Scientist: How does a binder grip a surface where greasy side chains, exposed backbone and acidic groups lie side by side? It has to cover the first while finding polar partners for the rest. That is the problem a nanobody faces on this cold shock domain-containing protein from Cryomorphaceae.

The target is: MSADKELRKGKVKFYIDEKLFGFLNDLETDREIYIPVAGLIDEIRKNDIVSYREVDGTNGPEAIDVKITKL

The starting nanobody is: QVQLQESGGGLVQAGGSLRLSCAASGSTSNINYMGWYRQAPGKEREQVAGIFISGRTNYADSVKGRFTISRDNDTVYLQMNSLKPEDTAVYYCAAARRRPSPGWEGKVYWGQGTQVTVSS

Computed backbone of the complex, before any changes:
């Protein structure tokens, strides 16, 4: 069964406003996923719990539709 | 495919105000972030303010309480009050456009900049 853009949860590892990117760790798999500013719905900070979807970006997997959420 | 045009820069005395505008044109659907950045001679470019599609905003510490970012459709504004000589810089508009499909190519678009000069 194909896994299209499923909604996942992650914890923001860091986000650097000046560089317009950050990373999160997926809460289930512990994978590190790149967060471009283009993927953000909300401002995020280190340790925020977010929902997101993973897509294939130009330089590998990226998080999109990133917004603050609850566990 | 997004073009950004800044306006509103100029020369102003310390303590004065300016309002910058940046209009986006071209393929502007799904712009999820717009922001203002600045670069003074001999310094690295720094973030001034950002506004997200949610409406949430953020600011550099150096401008909190003096500058306000706002957005109306595809135009972003920066109201700059209580200007200081240290605010002298070229101000750049940035926009990020979301493309929700596989093979997505996240891209940040930049304007050409507008000069703000604050004299003492």

Colleague: Every structure here is computed, and each verdict on binding is a prediction from the modelled interface, not a measurement. Numbering runs sequentially along each chain, without an antibody scheme. Each step makes substitutions in the nanobody and is compared with the parent, the best design up to that point.

Scientist: Take G103Y, in CDR3. Does it weaken binding?

Colleague: No, it is predicted to strengthen it. The glycine only grazes target D56, while the tyrosine brushes both D56 and T58. The ring may add a little surface or restrain the loop, but such faint contacts don't fully explain the gain, especially as binder W104 loses touch with target P36. This becomes the parent.

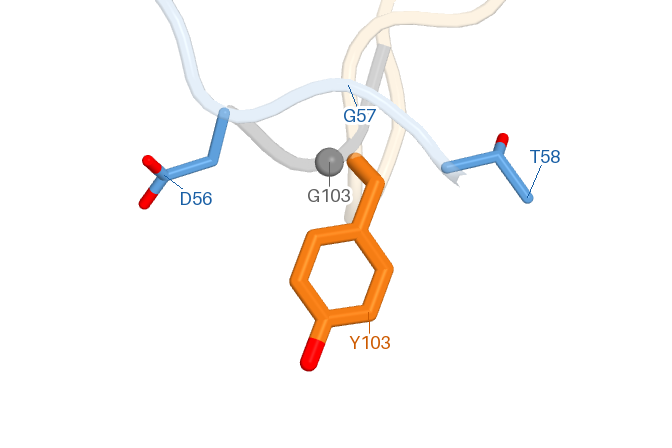
G103Y near target D56, G57 and T58, with the old side chain gray, the new one orange and target residues blue. These views use one predicted model apiece and draw its polar contacts as dashes; a bond that most other predictions lack is treated as absent in the text.

Scientist: How would you classify binding with R56Y+A96Y: increased, decreased or unchanged?

Colleague: Sharply decreased, by prediction, with no reliable placement for the nanobody. In the parent, R56 of CDR2 skims target D42 and E43, and A96 of CDR3 nestles against target V37 and A38. A ring may not fit where that methyl group sits, but either substitution could be responsible. The parent stays.

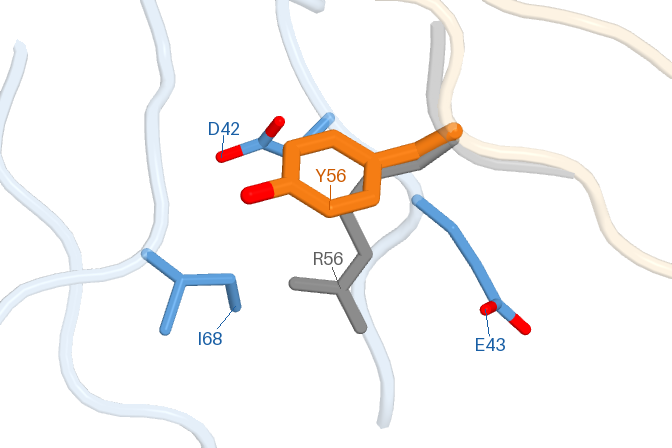
R56Y, laid onto the parent's pose, beside target D42, E43 and I68.

Scientist: Should I expect N58V to leave binding intact, or change it?

Colleague: Expect a large change for the worse. N58, in CDR2, lies against target E43 and hydrogen-bonds to it. Valine has no side-chain donor to offer that carboxylate, which may be why no convincing complex forms in the model.

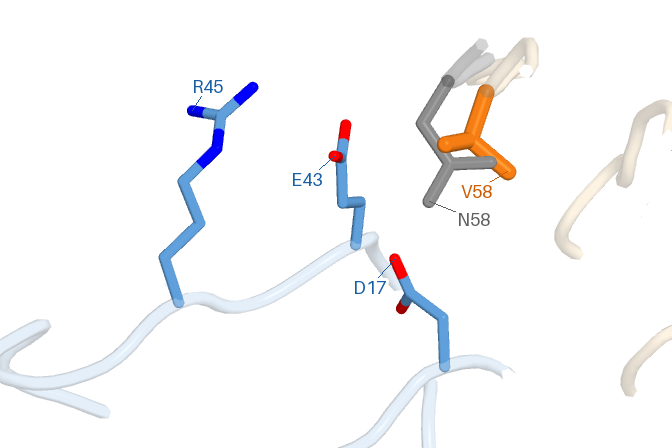
N58V with target D17, E43 and R45.

Scientist: Does I31L+N58S improve complementarity?

Colleague: No, predicted binding worsens greatly, and the docking is uncertain. I31, in CDR1, has no lasting contact with the target. Serine at 58 is polar but may be too short to keep the hydrogen bond to target E43, though an indirect effect of I31L remains possible.

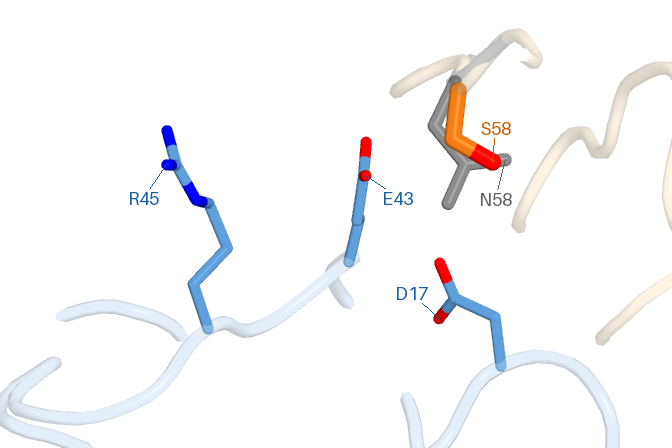
N58S with target D17, E43 and R45.

Scientist: Does I53L weaken binding?

Colleague: Yes, severely, in the prediction. I53 of CDR2 rests against target I41, and with leucine the model finds no trustworthy arrangement. Both side chains are equally large and greasy, so I infer that the position of the branch matters, either for that contact or for the loop's shape.

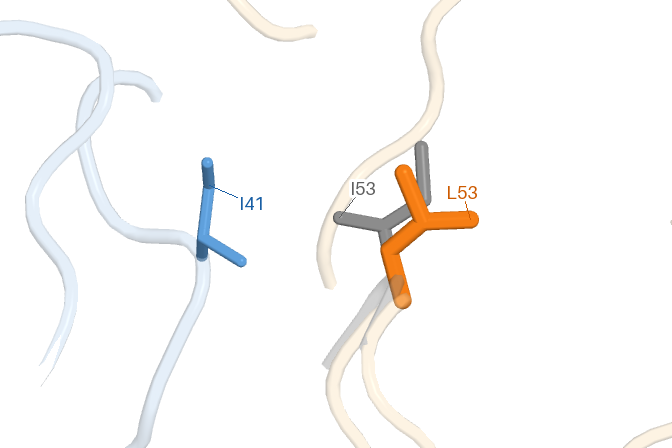
I53L beside target I41.

Scientist: Which way does Y33G+W104L move binding?

Colleague: Far down, computationally, leaving the binding mode unresolved. Y33, beside CDR1's other residues, covers target L20 and V37, and W104 in CDR3 covers target V55 and I64. Removing both aromatics probably uncovers two hydrophobic patches, but their shares can't be separated.

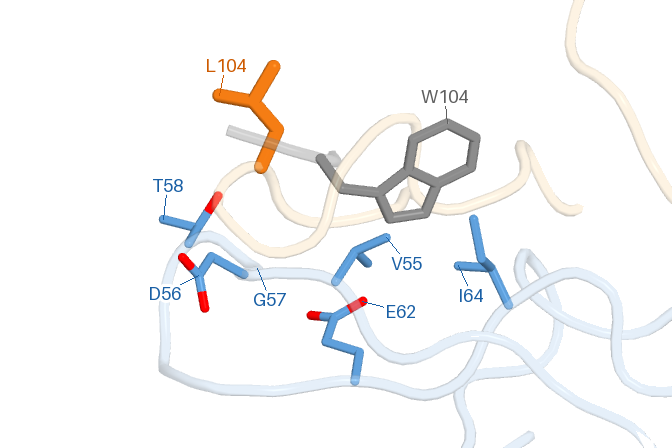
W104L, laid onto the parent's pose, with target V55, D56, G57, T58, E62 and I64.

Scientist: Would Y103G+W104G leave binding intact?

Colleague: No, the model has it change for the worse. G103 only skims target V55 and D56, and G104 keeps nothing of the tryptophan's hold on target V55 and I64. The nanobody settles differently, and its S54 loses a backbone hydrogen bond to target I41. Both rings go at once, so neither takes the blame alone. The parent is still the G103Y design.

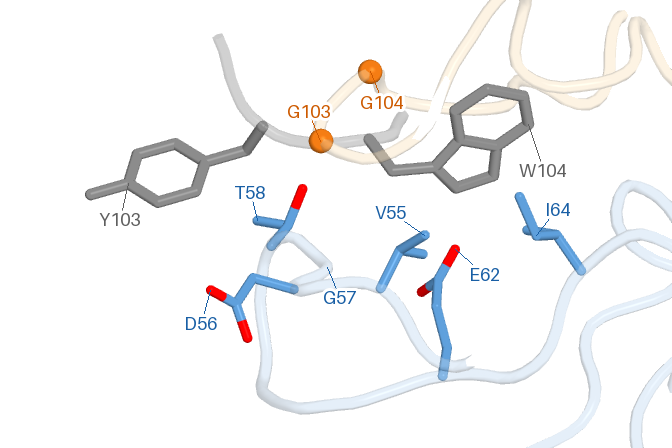
Y103G+W104G with target V55, D56, G57, T58, E62 and I64.

Scientist: Is N58E a better match for the target?

Colleague: No, modelled binding is much worse, with no dependable complex. Asparagine hydrogen-bonds to target E43, whereas glutamate would bring negative charge toward both E43 and D17. Repulsion is the likely reason.

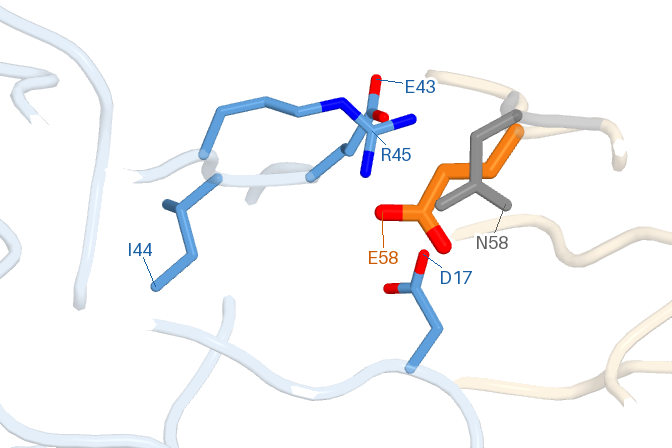
N58E, laid onto the parent's pose, with target D17, E43, I44 and R45.

Scientist: Does F52Y+N58R cost any binding?

Colleague: No, predicted binding strengthens. Y52, in CDR2, covers target L40 through E43 just as phenylalanine does. R58 replaces the hydrogen bond to target E43 with salt bridges to both D17 and E43, despite the positive target R45 nearby. Binder R98 and Y103 gain packing, while N32 and Y33 lose some contact. The salt bridges are a plausible cause, but this step doesn't isolate them. Both substitutions carry forward.

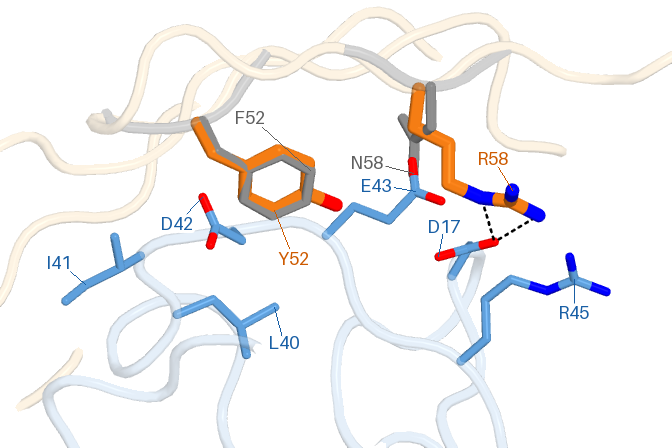
F52Y+N58R with target D17, L40, I41, D42, E43 and R45.

Scientist: Is binding increased, decreased or unchanged with Y52H+G106R?

Colleague: Greatly decreased, the model says, and it cannot place the nanobody with confidence. Histidine offers a smaller, more polar ring to the stretch from target L40 to E43. G106, in CDR3, just grazes target A38, and arginine might crowd it or distort the loop. Either could do the damage.

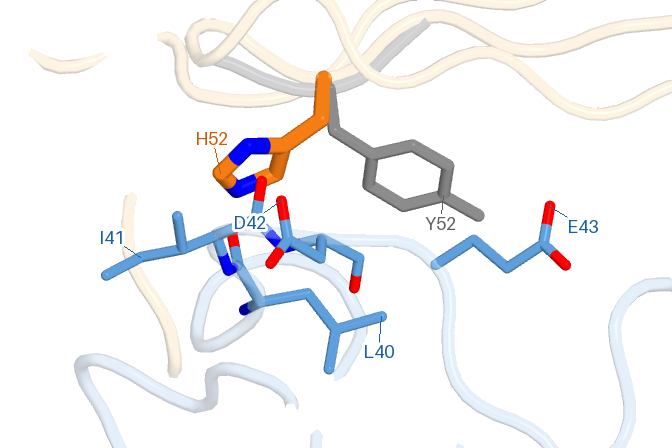
Y52H, laid onto the parent's pose, with target L40, I41, D42 and E43.

Scientist: Should I expect E105P to change binding?

Colleague: Yes, expect it to be far worse, without a credible docked structure. E105 leans on target T58 and directly follows binder W104. Proline restricts the backbone and removes its NH, so it may disturb the CDR3 shape that presents the tryptophan.

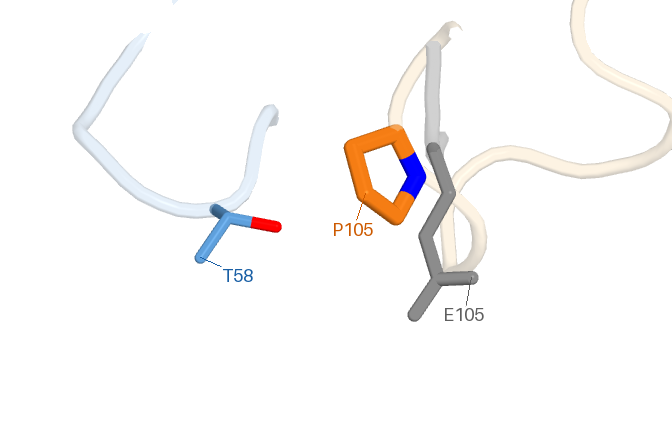
E105P beside target T58.

Scientist: Does S54T improve the fit?

Colleague: No, computed binding falls steeply. S54, in CDR2, hydrogen-bonds to target D42 and, through both its side chain and backbone, to the backbone of target I41. Threonine still touches I41 but loses those bonds, presumably because its extra methyl spoils the close approach. Binder R98 also trades its salt bridge with target E62 for one with D65, and leaves target A38 and I64.

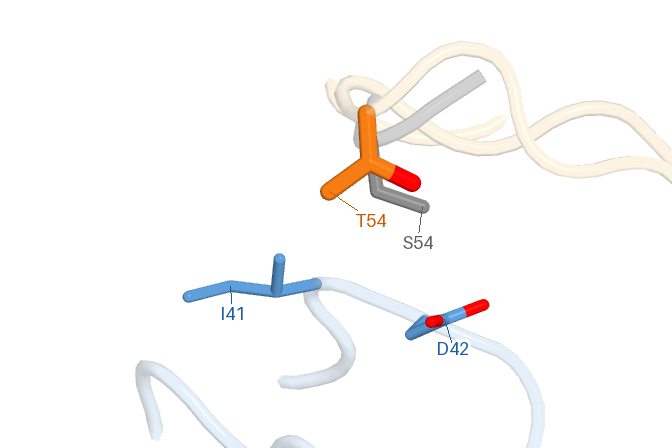
S54T with target I41 and D42.

Scientist: Does N32F weaken binding?

Colleague: Yes, it is predicted to weaken it drastically, and no firm binding mode emerges. N32, in CDR1, hydrogen-bonds to the backbone of target A38 and L40, in and just past a short helix. Phenylalanine cannot make those bonds and is probably too bulky as well.

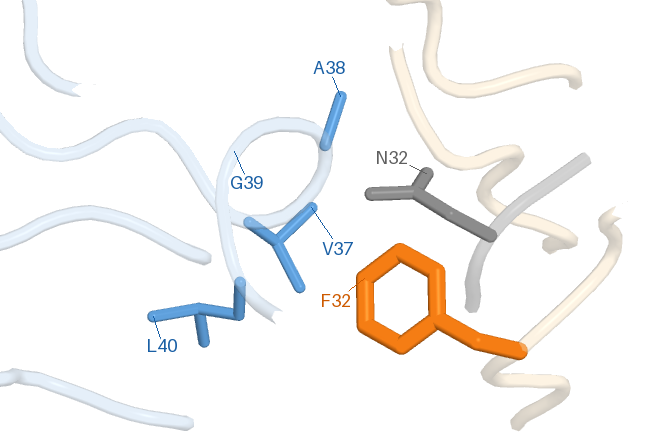
N32F with target V37, A38, G39 and L40.

Scientist: How would you classify R58N+W104L?

Colleague: As a large predicted decrease. Asparagine only brushes target D17 and E43, so the salt bridges disappear. Leucine loses the tryptophan's packing against target S2, V55 and I64, along with the backbone hydrogen bond to target D56. The nanobody repositions, and the contacts it picks up elsewhere don't appear to compensate. The two losses can't be weighed separately.

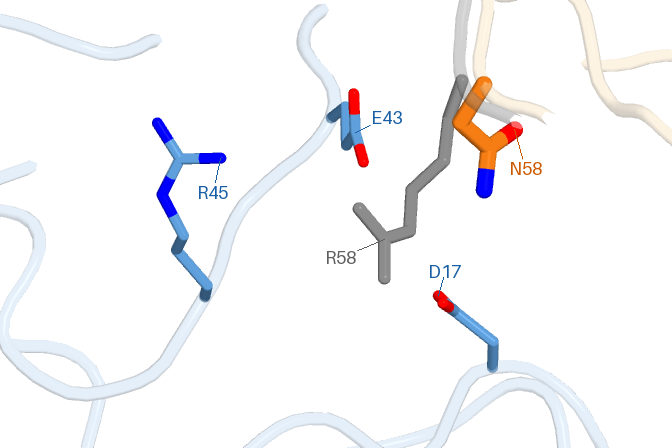
R58N with target D17, E43 and R45.

Scientist: Would R56S leave binding as it is, or change it?

Colleague: Change it, much for the better, according to the model. Arginine lies against target D42 without forming a salt bridge, whereas serine hydrogen-bonds to the backbone of target E43. Binder S54 gains packing with target D42, N32 regains a bond to the backbone of target V37, and Y33 returns to target L20. The small side chain seems to let the whole face seat more closely. This is the new parent.

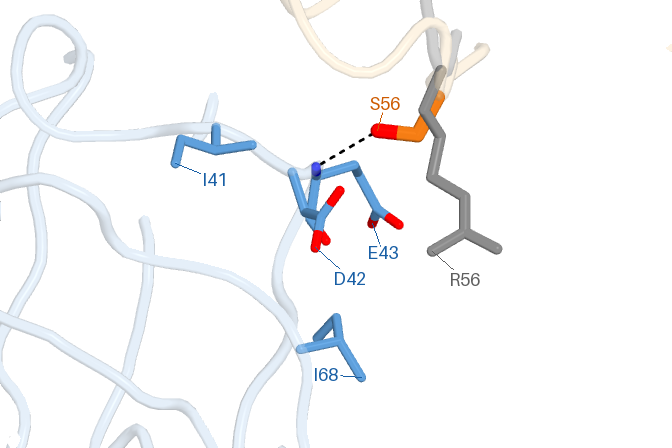
R56S with target I41, D42, E43 and I68.

Scientist: Does Y52F+S56A improve complementarity?

Colleague: No, predicted binding worsens. Each substitution removes a hydroxyl. Phenylalanine keeps the tyrosine's contacts with target L40, D42 and E43, but alanine loses the bond to the E43 backbone, and binder K64 comes near the similarly charged target R45. That points toward the serine hydroxyl, without ruling out a role for the tyrosine's.

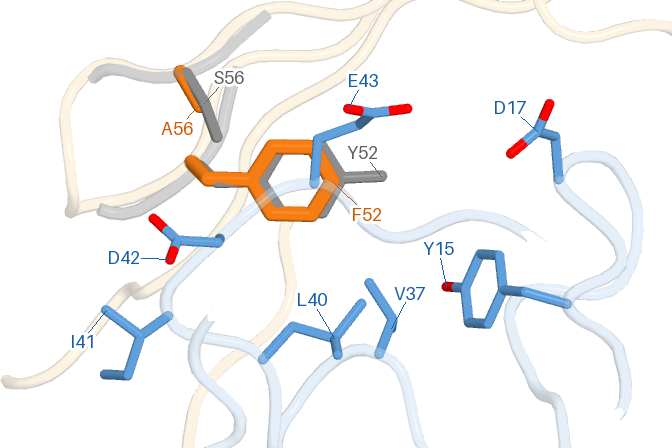
Y52F+S56A with target Y15, D17, V37, L40, I41, D42 and E43.

Scientist: Is binding weaker with A96L?

Colleague: Yes, it is expected to be far weaker, and the complex becomes uncertain. A96 sits against target A38 in the short helix. Leucine probably doesn't fit there, which would also be consistent with the earlier pair containing A96Y.

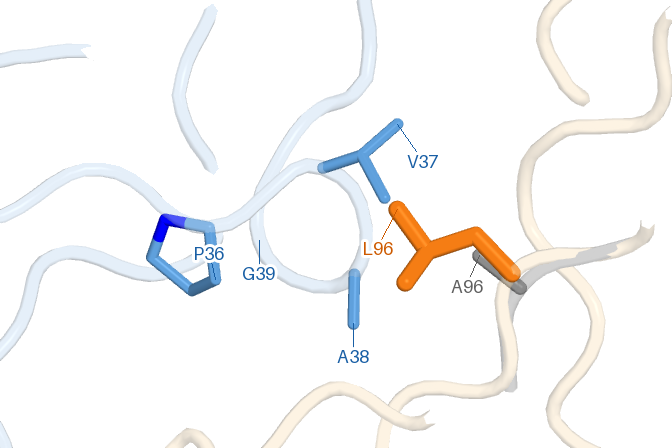
A96L, laid onto the parent's pose, with target P36, V37, A38 and G39.

Scientist: Does binding rise, fall or hold with Y33L?

Colleague: It falls a long way in the prediction. Tyrosine spans target L20 and V37, while leucine only grazes V37. Binder Y52 picks up target I41, but binder K64 approaches the positive target R45. Hydrophobicity alone seems insufficient at 33 without the ring's reach.

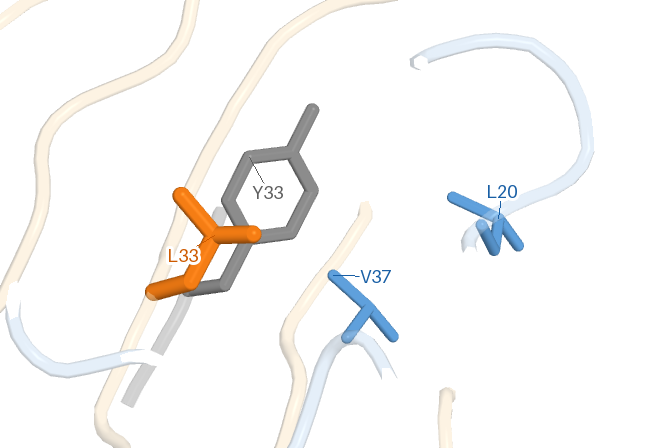
Y33L with target L20 and V37.

Scientist: Should I expect N32W to preserve binding or alter it?

Colleague: Alter it, with a large predicted loss. The asparagine's hydrogen bonds to the backbone of target V37, A38 and L40 vanish, and tryptophan makes only glancing contact with target A38, L40, I41 and D65. Binder Q47 and S54 lose contacts too. As with phenylalanine, bulk seems no replacement for a well-placed amide.

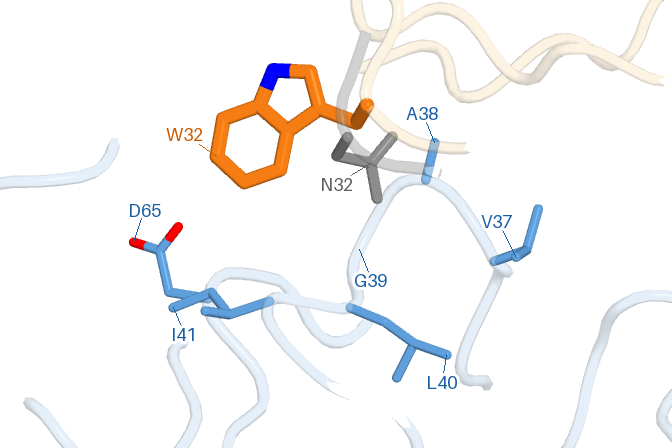
N32W with target V37, A38, G39, L40, I41 and D65.

Scientist: Which design comes out best overall?

Colleague: The one carrying F52Y+R56S+N58R+G103Y. It has a confidently modelled interface and is predicted to bind far better than the starting nanobody.

Its sequence is: QVQLQESGGGLVQAGGSLRLSCAASGSTSNINYMGWYRQAPGKEREQVAGIYISGSTRYADSVKGRFTISRDNDTVYLQMNSLKPEDTAVYYCAAARRRPSPYWEGKVYWGQGTQVTVSS

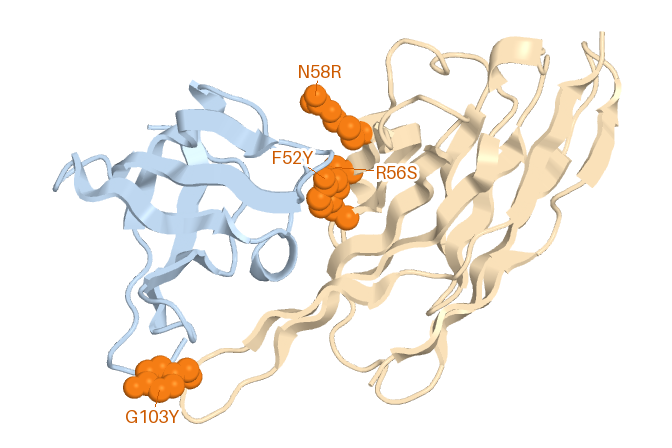
The final complex, with the target pale blue, the binder pale orange and side chains that differ from the start as orange spheres.

Scientist: So what does this target want from a binder?

Colleague: The predictions favor compact polar side chains against its exposed backbone: binder N32 at target V37, A38 and L40, S54 at target I41 and D42, and S56 at target E43. They favor positive charge where it can reach acids, with binder R58 bridging target D17 and E43, and R98 pairing with target E62. Acidic neighbors alone don't justify arginine, as position 56 shows.

The hydrophobic contacts appear to need particular shapes: binder Y33 across target L20 and V37, I53 against target I41, and little A96 against target A38. Binder Y52 lies along target L40, D42 and E43, Y103 meets target G57 and T58, and W104 covers target V55 and I64, although the evidence at 52 and 104 comes only from paired substitutions.

The predictions argue against bulk at binder positions 32 and 96, valine or an acid at 58, leucine at 33 and proline at 105. They also warn against assuming that conservative substitutions are safe, since even I53L and S54T bring large modelled losses.